User: Which surface of the target, a GNAT family acetyltransferase from Bacillota, does this 81-residue minibinder cover?

Target: MITIQPVEMKDIKELAALEACCFPKEEAADEQVLRQRACAFPDSFLVMKRDGAVIGMINGCVSNASVIHDEMYADAALHEPEGRYQTVFGLDVHPDVQHRGYAQMLMHALIERAKQANRAGLVLTCKEQLVSFYKQFGFQNMGVSASVHGGAVWYDMLLKLA

Starting binder: SKFDFRELQRIYNKLKRILKKKAKKNPKYEETLKEAKNLYKEAMNTYIDMIYSGDEEDEEALKILEEIKEILQELLEKYEQ

The two are predicted to dock like this:
């Protein structure tokens, strides 16, 4: 049985392990950061479970900025519950179950919540090889990001909501 | 949990909105905004530690949380006018 639900504190150890499997150390949020995010914005921190085991997540604070700023990744106090833009800090699917549509399910769940909250859009940064993946949801490539998170080159992506 | 952290968050977020607007007009409010943010982060870490340890009856943690909530509420009442 597949479920997508807001994060609970009991999930954090499994989520930290998932994050470490999905991202290099320089980009991965550590367990402390994930706990702070779960405390600050649980309603935009969604966890996918299959038969009770964590297999994916999508999370991001809400902001009034239409781009992600690097300080947002580590500072959950920047969350603006009534802000205009839903960020995406991470979209994780366990490597063993990738290519089964789970990432799409997580993204659609967050987009639906952003619509229900009357957000103006969603924003994320991604590496070049993922640009076409995010375009399938309607994200537009806004060009090379000012972000230096994890020492990588990122592209700013924006999904406008009607 | 015995402590309503969502209420503390609502107080902090409302105070933050007010102080950010005031700080645009008068930068003296930037220090107050930073102090409120630091108090909120202390409350968040205290709450997380209490929940993660499984001791939701931790009297010292609850006292810290109530004191921070009270300070944030007093600031909100001061600047809401």
């Amino acid at each position: 049985m597949i479920t997508i639900q807001p994060v609970e504190m009991k999930d954090i150890k499994e989520l930290a392990a998932l994050e470490a499997c999905c991202f290099p150390k320089e980009e991965a949020a550590d367990e402390q950061v994930l706990r702070q995010r779960a405390c600050a914005f649980p309603d935009s921190f969604l966890v996918m479970k299959r038969d009770g085991a964590v297999i994916g997540m999508i999370n991001g604070c809400v902001s009034n900025a239409s781009v992600i700023h690097d300080e947002m990744y580590a500072d959950a106090a920047l969350h603006e519950p009534e802000g205009r833009y839903q960020t995406v800090f991470g979209l994780d699917v366990h490597p063993d179950v990738q290519h089964r549509g789970y990432a799409q399910m997580l993204m659609h769940a967050l987009i639906e919540r952003a619509k229900q909250a009357n957000r103006a859009g969603l924003v994320l940064t991604c590496k070049e090889q993922l640009v076409s993946f995010y375009k399938q949801f309607g994200f537009q490539n806004m060009g090379v990001s000012a972000s230096v998170h994890g020492g990588a080159v990122w592209y700013d992506m924006l999904l406008k909501l009607a | 949990s015995k402590f309503d952290f969502r209420e503390l968050q609502r107080i902090y977020n409302k105070l933050k909105r007010i102080l950010k607007k005031k700080a645009k007009k008068n930068p003296k409010y930037e220090e107050t905004l930073k102090e409120a943010k630091n108090l909120y982060k202390e409350a968040m870490n205290t709450y997380i530690d209490m929940i993660y340890s499984g001791d939701e009856e931790d009297e010292e943690a609850l006292k810290i949380l109530e004191e921070i909530k009270e300070i944030l509420q007093e600031l909100l009442e001061k600047y809401e006018q």

Expert: Its first two helices lie across the target's helix around Gln36 and Cys39 and a neighbouring stretch from Asp75 to Pro81. Every structure and binding outcome here comes from prediction rather than measurement.

User: The first step puts alanine in place of the binder's Thr32, a helix 2 residue with no lasting target contact. Would that hurt its grip?

Expert: No, predicted binding holds steady. Alanine makes no lasting contact either, and the starting design remains the current lead.

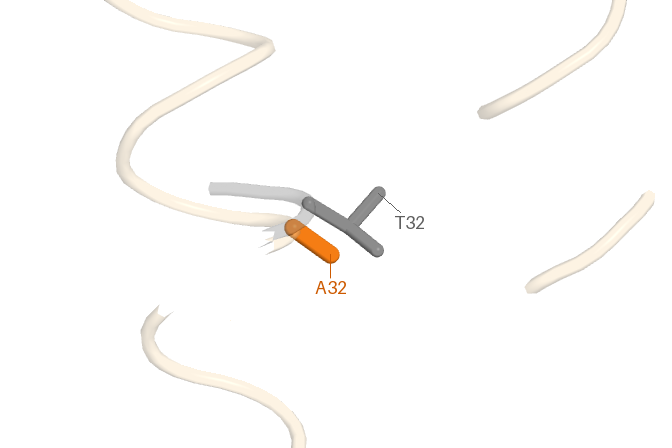
Alanine in place of Thr32, with the old side chain gray, the new one orange, and no target residue near enough to appear in blue. Each close-up shows one of several predicted models, with close polar atoms joined by dashes; the discussion ignores those that don't recur across predictions.

User: Lys20 on binder helix 1 forms a salt bridge with target Glu80. In which direction does leucine in its place push binding?

Expert: Nowhere; predicted binding stays put, and lysine remains. Leucine only grazes Glu80, suggesting that this bridge is dispensable.

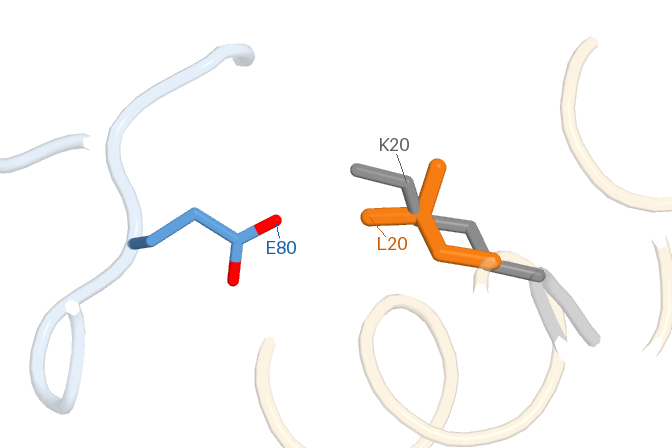
Leucine in place of Lys20, beside target Glu80.

User: Asn13 on helix 1 rests against target Pro81. With histidine in its place, is the binder stronger or weaker?

Expert: Stronger, by prediction, and this becomes the current lead. Histidine also meets Pro81, while binder Met44 loses contact with target Gln36. Its ring may fit proline better, though the contacts don't settle why.

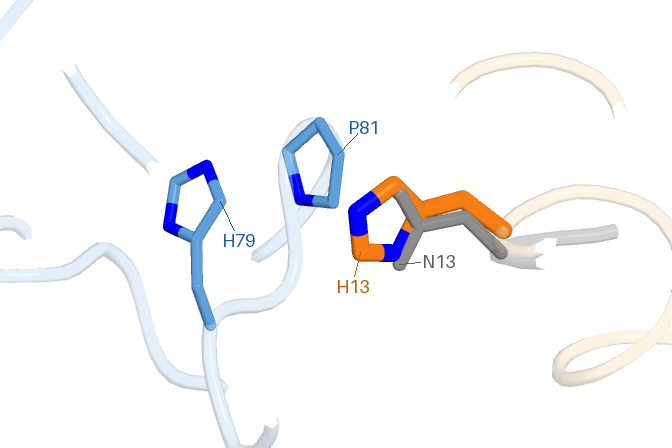
Histidine in place of Asn13, with target His79 and Pro81.

User: What is the verdict on valine in place of Phe5 and tyrosine in place of Ile51? The originals touch target Cys39 and Met9, respectively.

Expert: Very unfavourable; predicted binding drops sharply, and neither is kept. No reliable bound arrangement emerges. Valine may leave a gap, or tyrosine may crowd Met9.

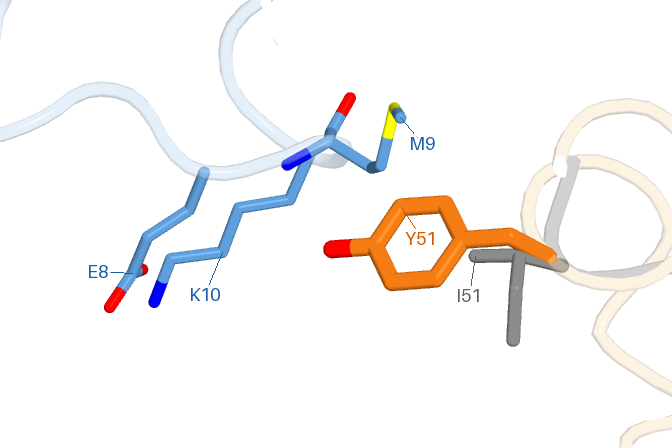
Tyrosine in place of Ile51, overlaid on the earlier pose, with target Glu8, Met9 and Lys10.

User: Is glutamate in place of Lys21, with glutamine in place of Asn45, favourable or unfavourable? Lys21 has no stable contact; Asn45, on helix 2, hydrogen-bonds to target Gln36.

Expert: Favourable in the prediction, so both join the current lead. Glutamine bonds to target Gln32 as well as Gln36, while Glu21 finds no partner. Glutamine's longer reach may help, but neither change is tested alone.

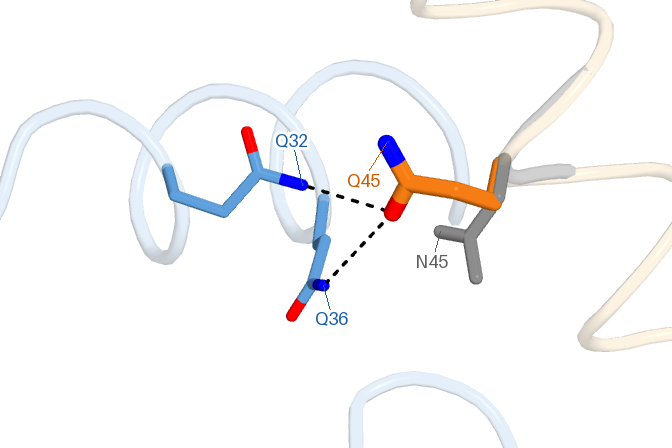
Glutamine in place of Asn45, with target Gln32 and Gln36.

User: Take leucine in place of His13, lysine in place of Arg17, asparagine in place of Met44 and tryptophan in place of Ile51. On the target, the originals respectively touch Pro81, brush Glu82, cover Cys39 and Ala40, and meet Met9. Would the grip tighten or loosen?

Expert: It is predicted to loosen greatly, so all are discarded. The binder has no convincing placement. Disrupted hydrophobic packing is plausible, but no single change can be blamed.

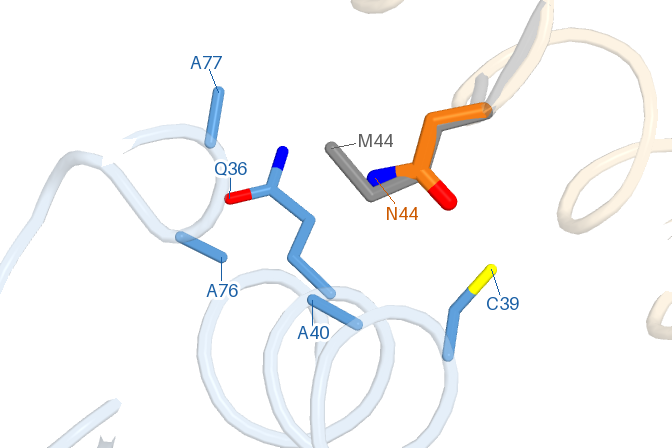
Asparagine in place of Met44, overlaid on the earlier pose, with target Gln36, Cys39, Ala40, Ala76 and Ala77.

User: Would histidine in place of Met44 and valine in place of Ile51 hurt? These helix 2 positions cover target Cys39, Ala40 and Met9.

Expert: Yes, predicted binding weakens severely, and the current lead stands. No dependable complex appears. Rigid, polar histidine may fit poorly where methionine bends, or valine may fall short.

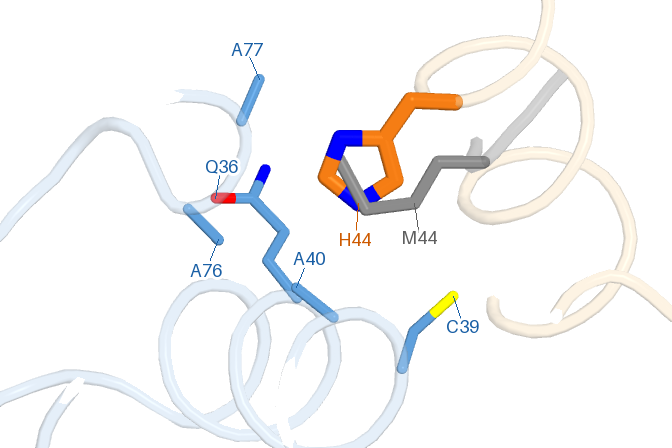
Histidine in place of Met44, with target Gln36, Cys39, Ala40, Ala76 and Ala77.

User: Gln9 on helix 1 hydrogen-bonds to the backbone of target Cys39. Which way does phenylalanine in its place push binding?

Expert: Steeply downward, as computed, so glutamine stays. The ring lies against target His79 and Pro81 but cannot make that hydrogen bond, probably leaving a backbone group unsatisfied.

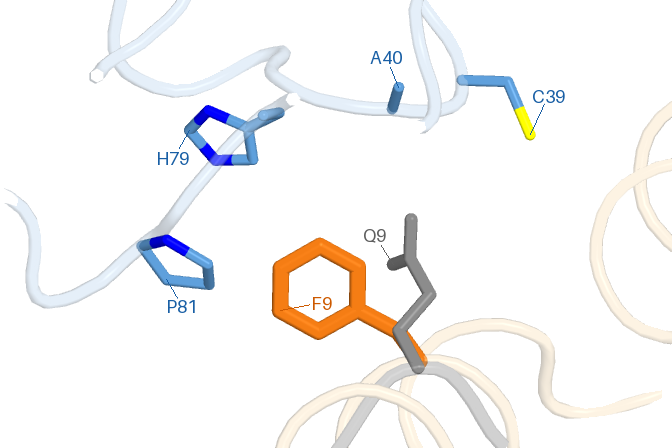
Phenylalanine in place of Gln9, with target Cys39, Ala40, His79 and Pro81.

User: This step puts tryptophan in place of Phe5, glutamate in place of Lys41, alanine in place of Ile48 and phenylalanine in place of Tyr52. Phe5 touches target Cys39; Lys41 pairs with target Asp75; Ile48 covers target Arg35, Gln36 and Cys39; Tyr52 bonds to target Glu31 and leans on Arg35. Stronger or weaker?

Expert: Much weaker, by prediction, and none carries forward. With no trustworthy pose, charge repulsion at Asp75 and lost packing are only possible explanations.

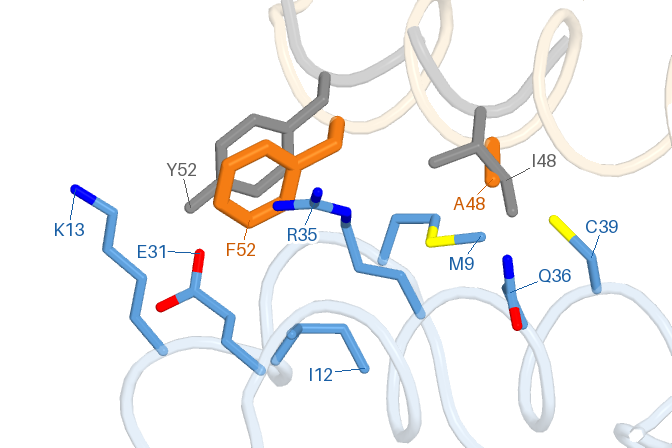
Phenylalanine in place of Tyr52 and alanine in place of Ile48, with target residues including Met9, Glu31, Arg35 and Cys39.

User: Lys37 on helix 2 forms a salt bridge with target Asp75 and touches target Ala77. What verdict would you give tyrosine in its place?

Expert: Favourable; predicted binding rises, and tyrosine enters the current lead. It hydrogen-bonds to Asp75 and lies against both residues, apparently adding packing while preserving a polar link.

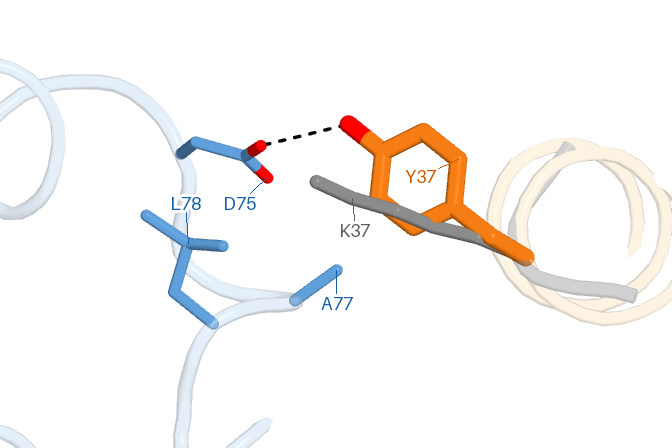
Tyrosine in place of Lys37, with target Asp75, Ala77 and Leu78.

User: Glu74 on binder helix 3 has no persistent target contact. Is lysine in its place favourable or unfavourable?

Expert: Neither; the prediction looks neutral, and glutamate stays. Lysine also finds no partner, which probably explains it.

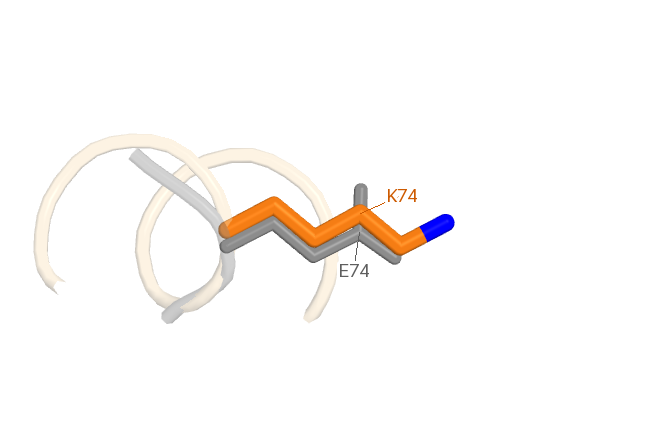
Lysine in place of Glu74, with no target residue close enough to draw.

User: Consider serine in place of His13, alanine in place of Thr32, glutamine in place of Asp58 and asparagine in place of Glu66. Only His13 consistently touches the target, at Pro81. Would the grip tighten or loosen?

Expert: It is predicted to tighten, and all four join the current lead. Serine keeps the Pro81 contact and hydrogen-bonds to target Glu80; the others remain unengaged. Binder Arg6 trades its salt bridge with target Asp43 for bonds to the target backbone at Cys39 and Ala40, plus contact with Pro42. Binder Gln9 and Lys16 lose their bonds to target Cys39 and His79, respectively. A smaller residue may let helix 1 resettle, but serine's contribution isn't isolated.

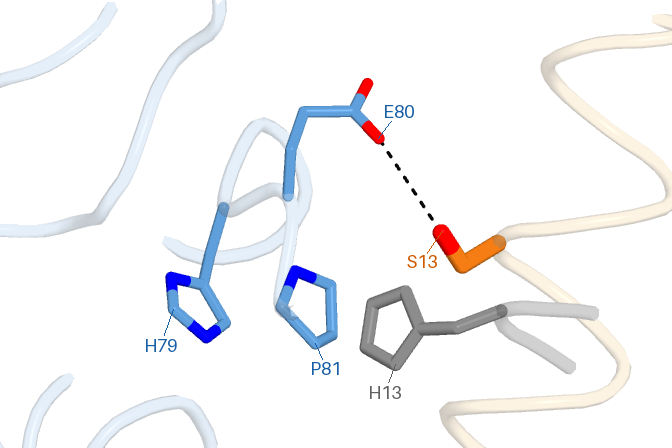
Serine in place of His13, with target His79, Glu80 and Pro81.

User: Would isoleucine in place of Gln9 and glutamine in place of Met44 hurt? Gln9 now bonds to the target's Ala40 backbone and touches its Pro81; Met44 nestles among target Gln36, Cys39, Ala76 and Ala77.

Expert: Yes, modelled binding weakens greatly, and both are dropped. Isoleucine touches Ala40 and Pro81 without the hydrogen bond, glutamine misses Ala76 and Ala77, and binder Arg6 reverts to target Asp43. Any of these could contribute.

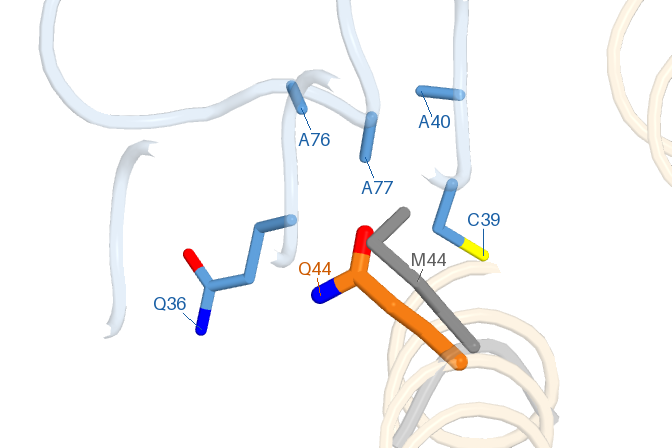
Glutamine in place of Met44, with target Gln36, Cys39, Ala40, Ala76 and Ala77.

User: Glu70 on binder helix 3 makes no regular target contact. Where does aspartate in its place push binding?

Expert: Nowhere, by prediction, so the current lead holds. The shorter acid stays unengaged too.

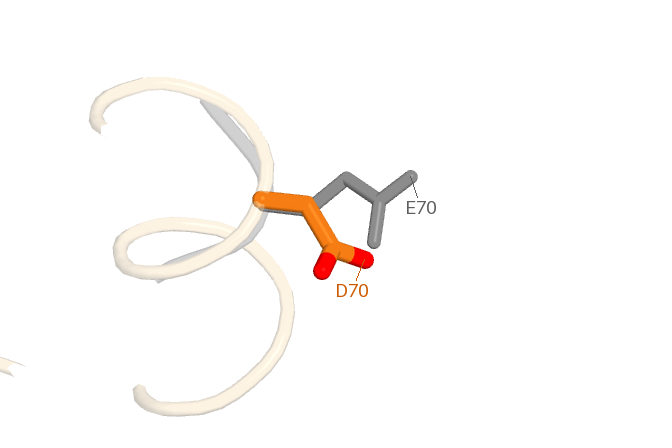
Aspartate in place of Glu70, with no target residue close enough to draw.

User: Binder Tyr37 bonds to target Asp75 and touches target Ala77. Does glutamate in its place make a stronger binder or a weaker one?

Expert: A weaker one, as modelled, so tyrosine remains. Glutamate brings negative charge close to Asp75, probably replacing attraction with repulsion.

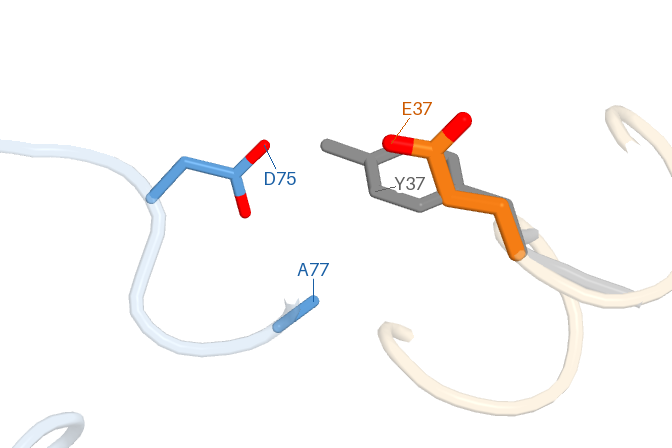
Glutamate in place of Tyr37, with target Asp75 and Ala77.

User: What is the verdict on alanine in place of Tyr47, a helix 2 residue resting on target Cys39?

Expert: Unfavourable; predicted binding falls, and tyrosine is retained. Alanine scarcely reaches Cys39, and binder Arg6 loses its hold on target Cys39, Ala40 and Pro42. The ring may support that whole patch.

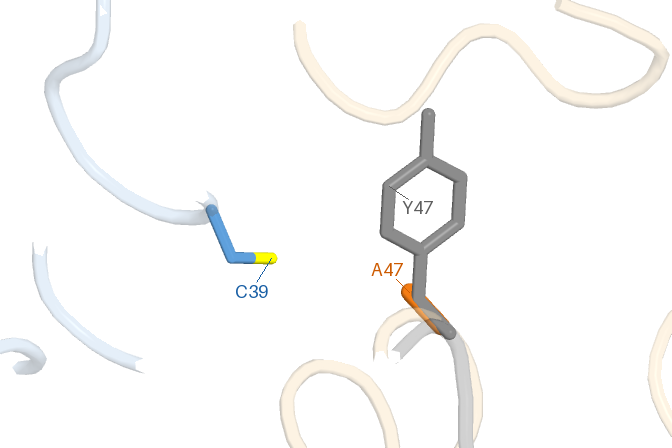
Alanine in place of Tyr47, beside target Cys39.

User: Ile48 on helix 2 sits against target Arg35, Gln36 and Cys39. Would tyrosine in its place tighten or loosen the grip?

Expert: Loosen it drastically, by prediction, so isoleucine stays. No credible pose results; the ring is perhaps too bulky to fit against the target's helix.

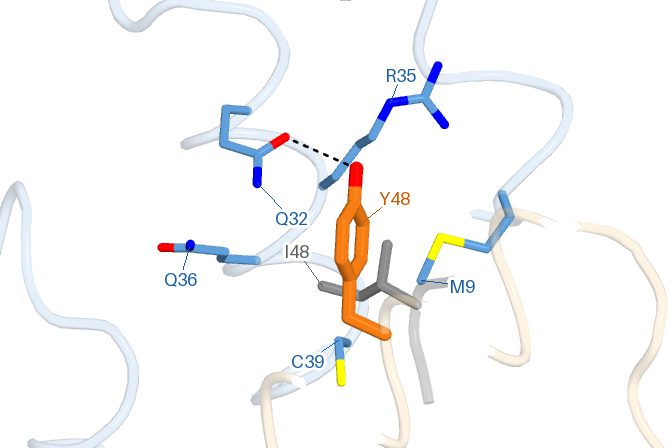
Tyrosine in place of Ile48, with target Met9, Gln32, Arg35, Gln36 and Cys39.

User: Would histidine in place of Met44 and arginine in place of Tyr52 help or harm the grip? Met44 contacts target Gln36, Cys39, Ala76 and Ala77; Tyr52 now bonds to the target's Met9 backbone and leans on its Arg35.

Expert: They are predicted to harm it severely, and neither is kept. The binder's placement becomes uncertain. Histidine may suit the largely nonpolar patch poorly, or arginine may repel Arg35.

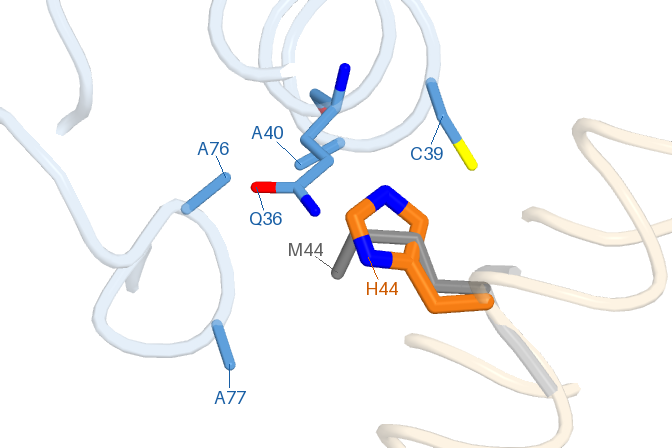
Histidine in place of Met44, overlaid on the earlier pose, with target Gln36, Cys39, Ala40, Ala76 and Ala77.

User: Which design comes out best, and what does this target want?

Expert: The best carries Ser13, Glu21, Ala32, Tyr37, Gln45, Gln58 and Asn66. Its interface is confidently modelled, and its predicted binding is far better than the starting design's.

Final binder: SKFDFRELQRIYSKLKRILKEKAKKNPKYEEALKEAYNLYKEAMQTYIDMIYSGDEEQEEALKILNEIKEILQELLEKYEQ

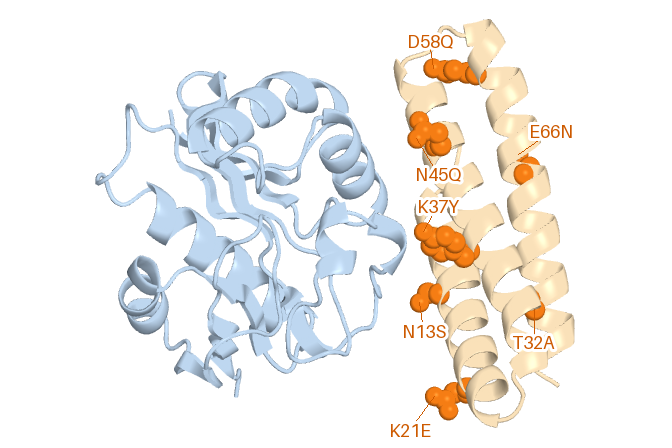
The final complex, with the target pale blue, the binder pale orange and side chains that differ from the start as orange spheres.

The predictions favour hydrophobic packing around target Cys39, supplied by binder Phe5, Met44, Tyr47 and Ile48, with Ile51 and Tyr52 extending toward target Met9. Single changes support a large side chain at 47 and a compact, branched one at 48. The evidence for the others comes only from combined changes.

Around that core, they favour hydrogen-bonding side chains on the binder: Gln9 to the target's backbone, Tyr37 to its Asp75 and, less certainly, Ser13 to its Glu80 and Gln45 to its Gln32 and Gln36. They argue against nonpolar replacements for binder Gln9, acids facing target Asp75, a bulky ring at binder position 48 and, probably, polar residues at 44. Lone changes away from the interface make little predicted difference.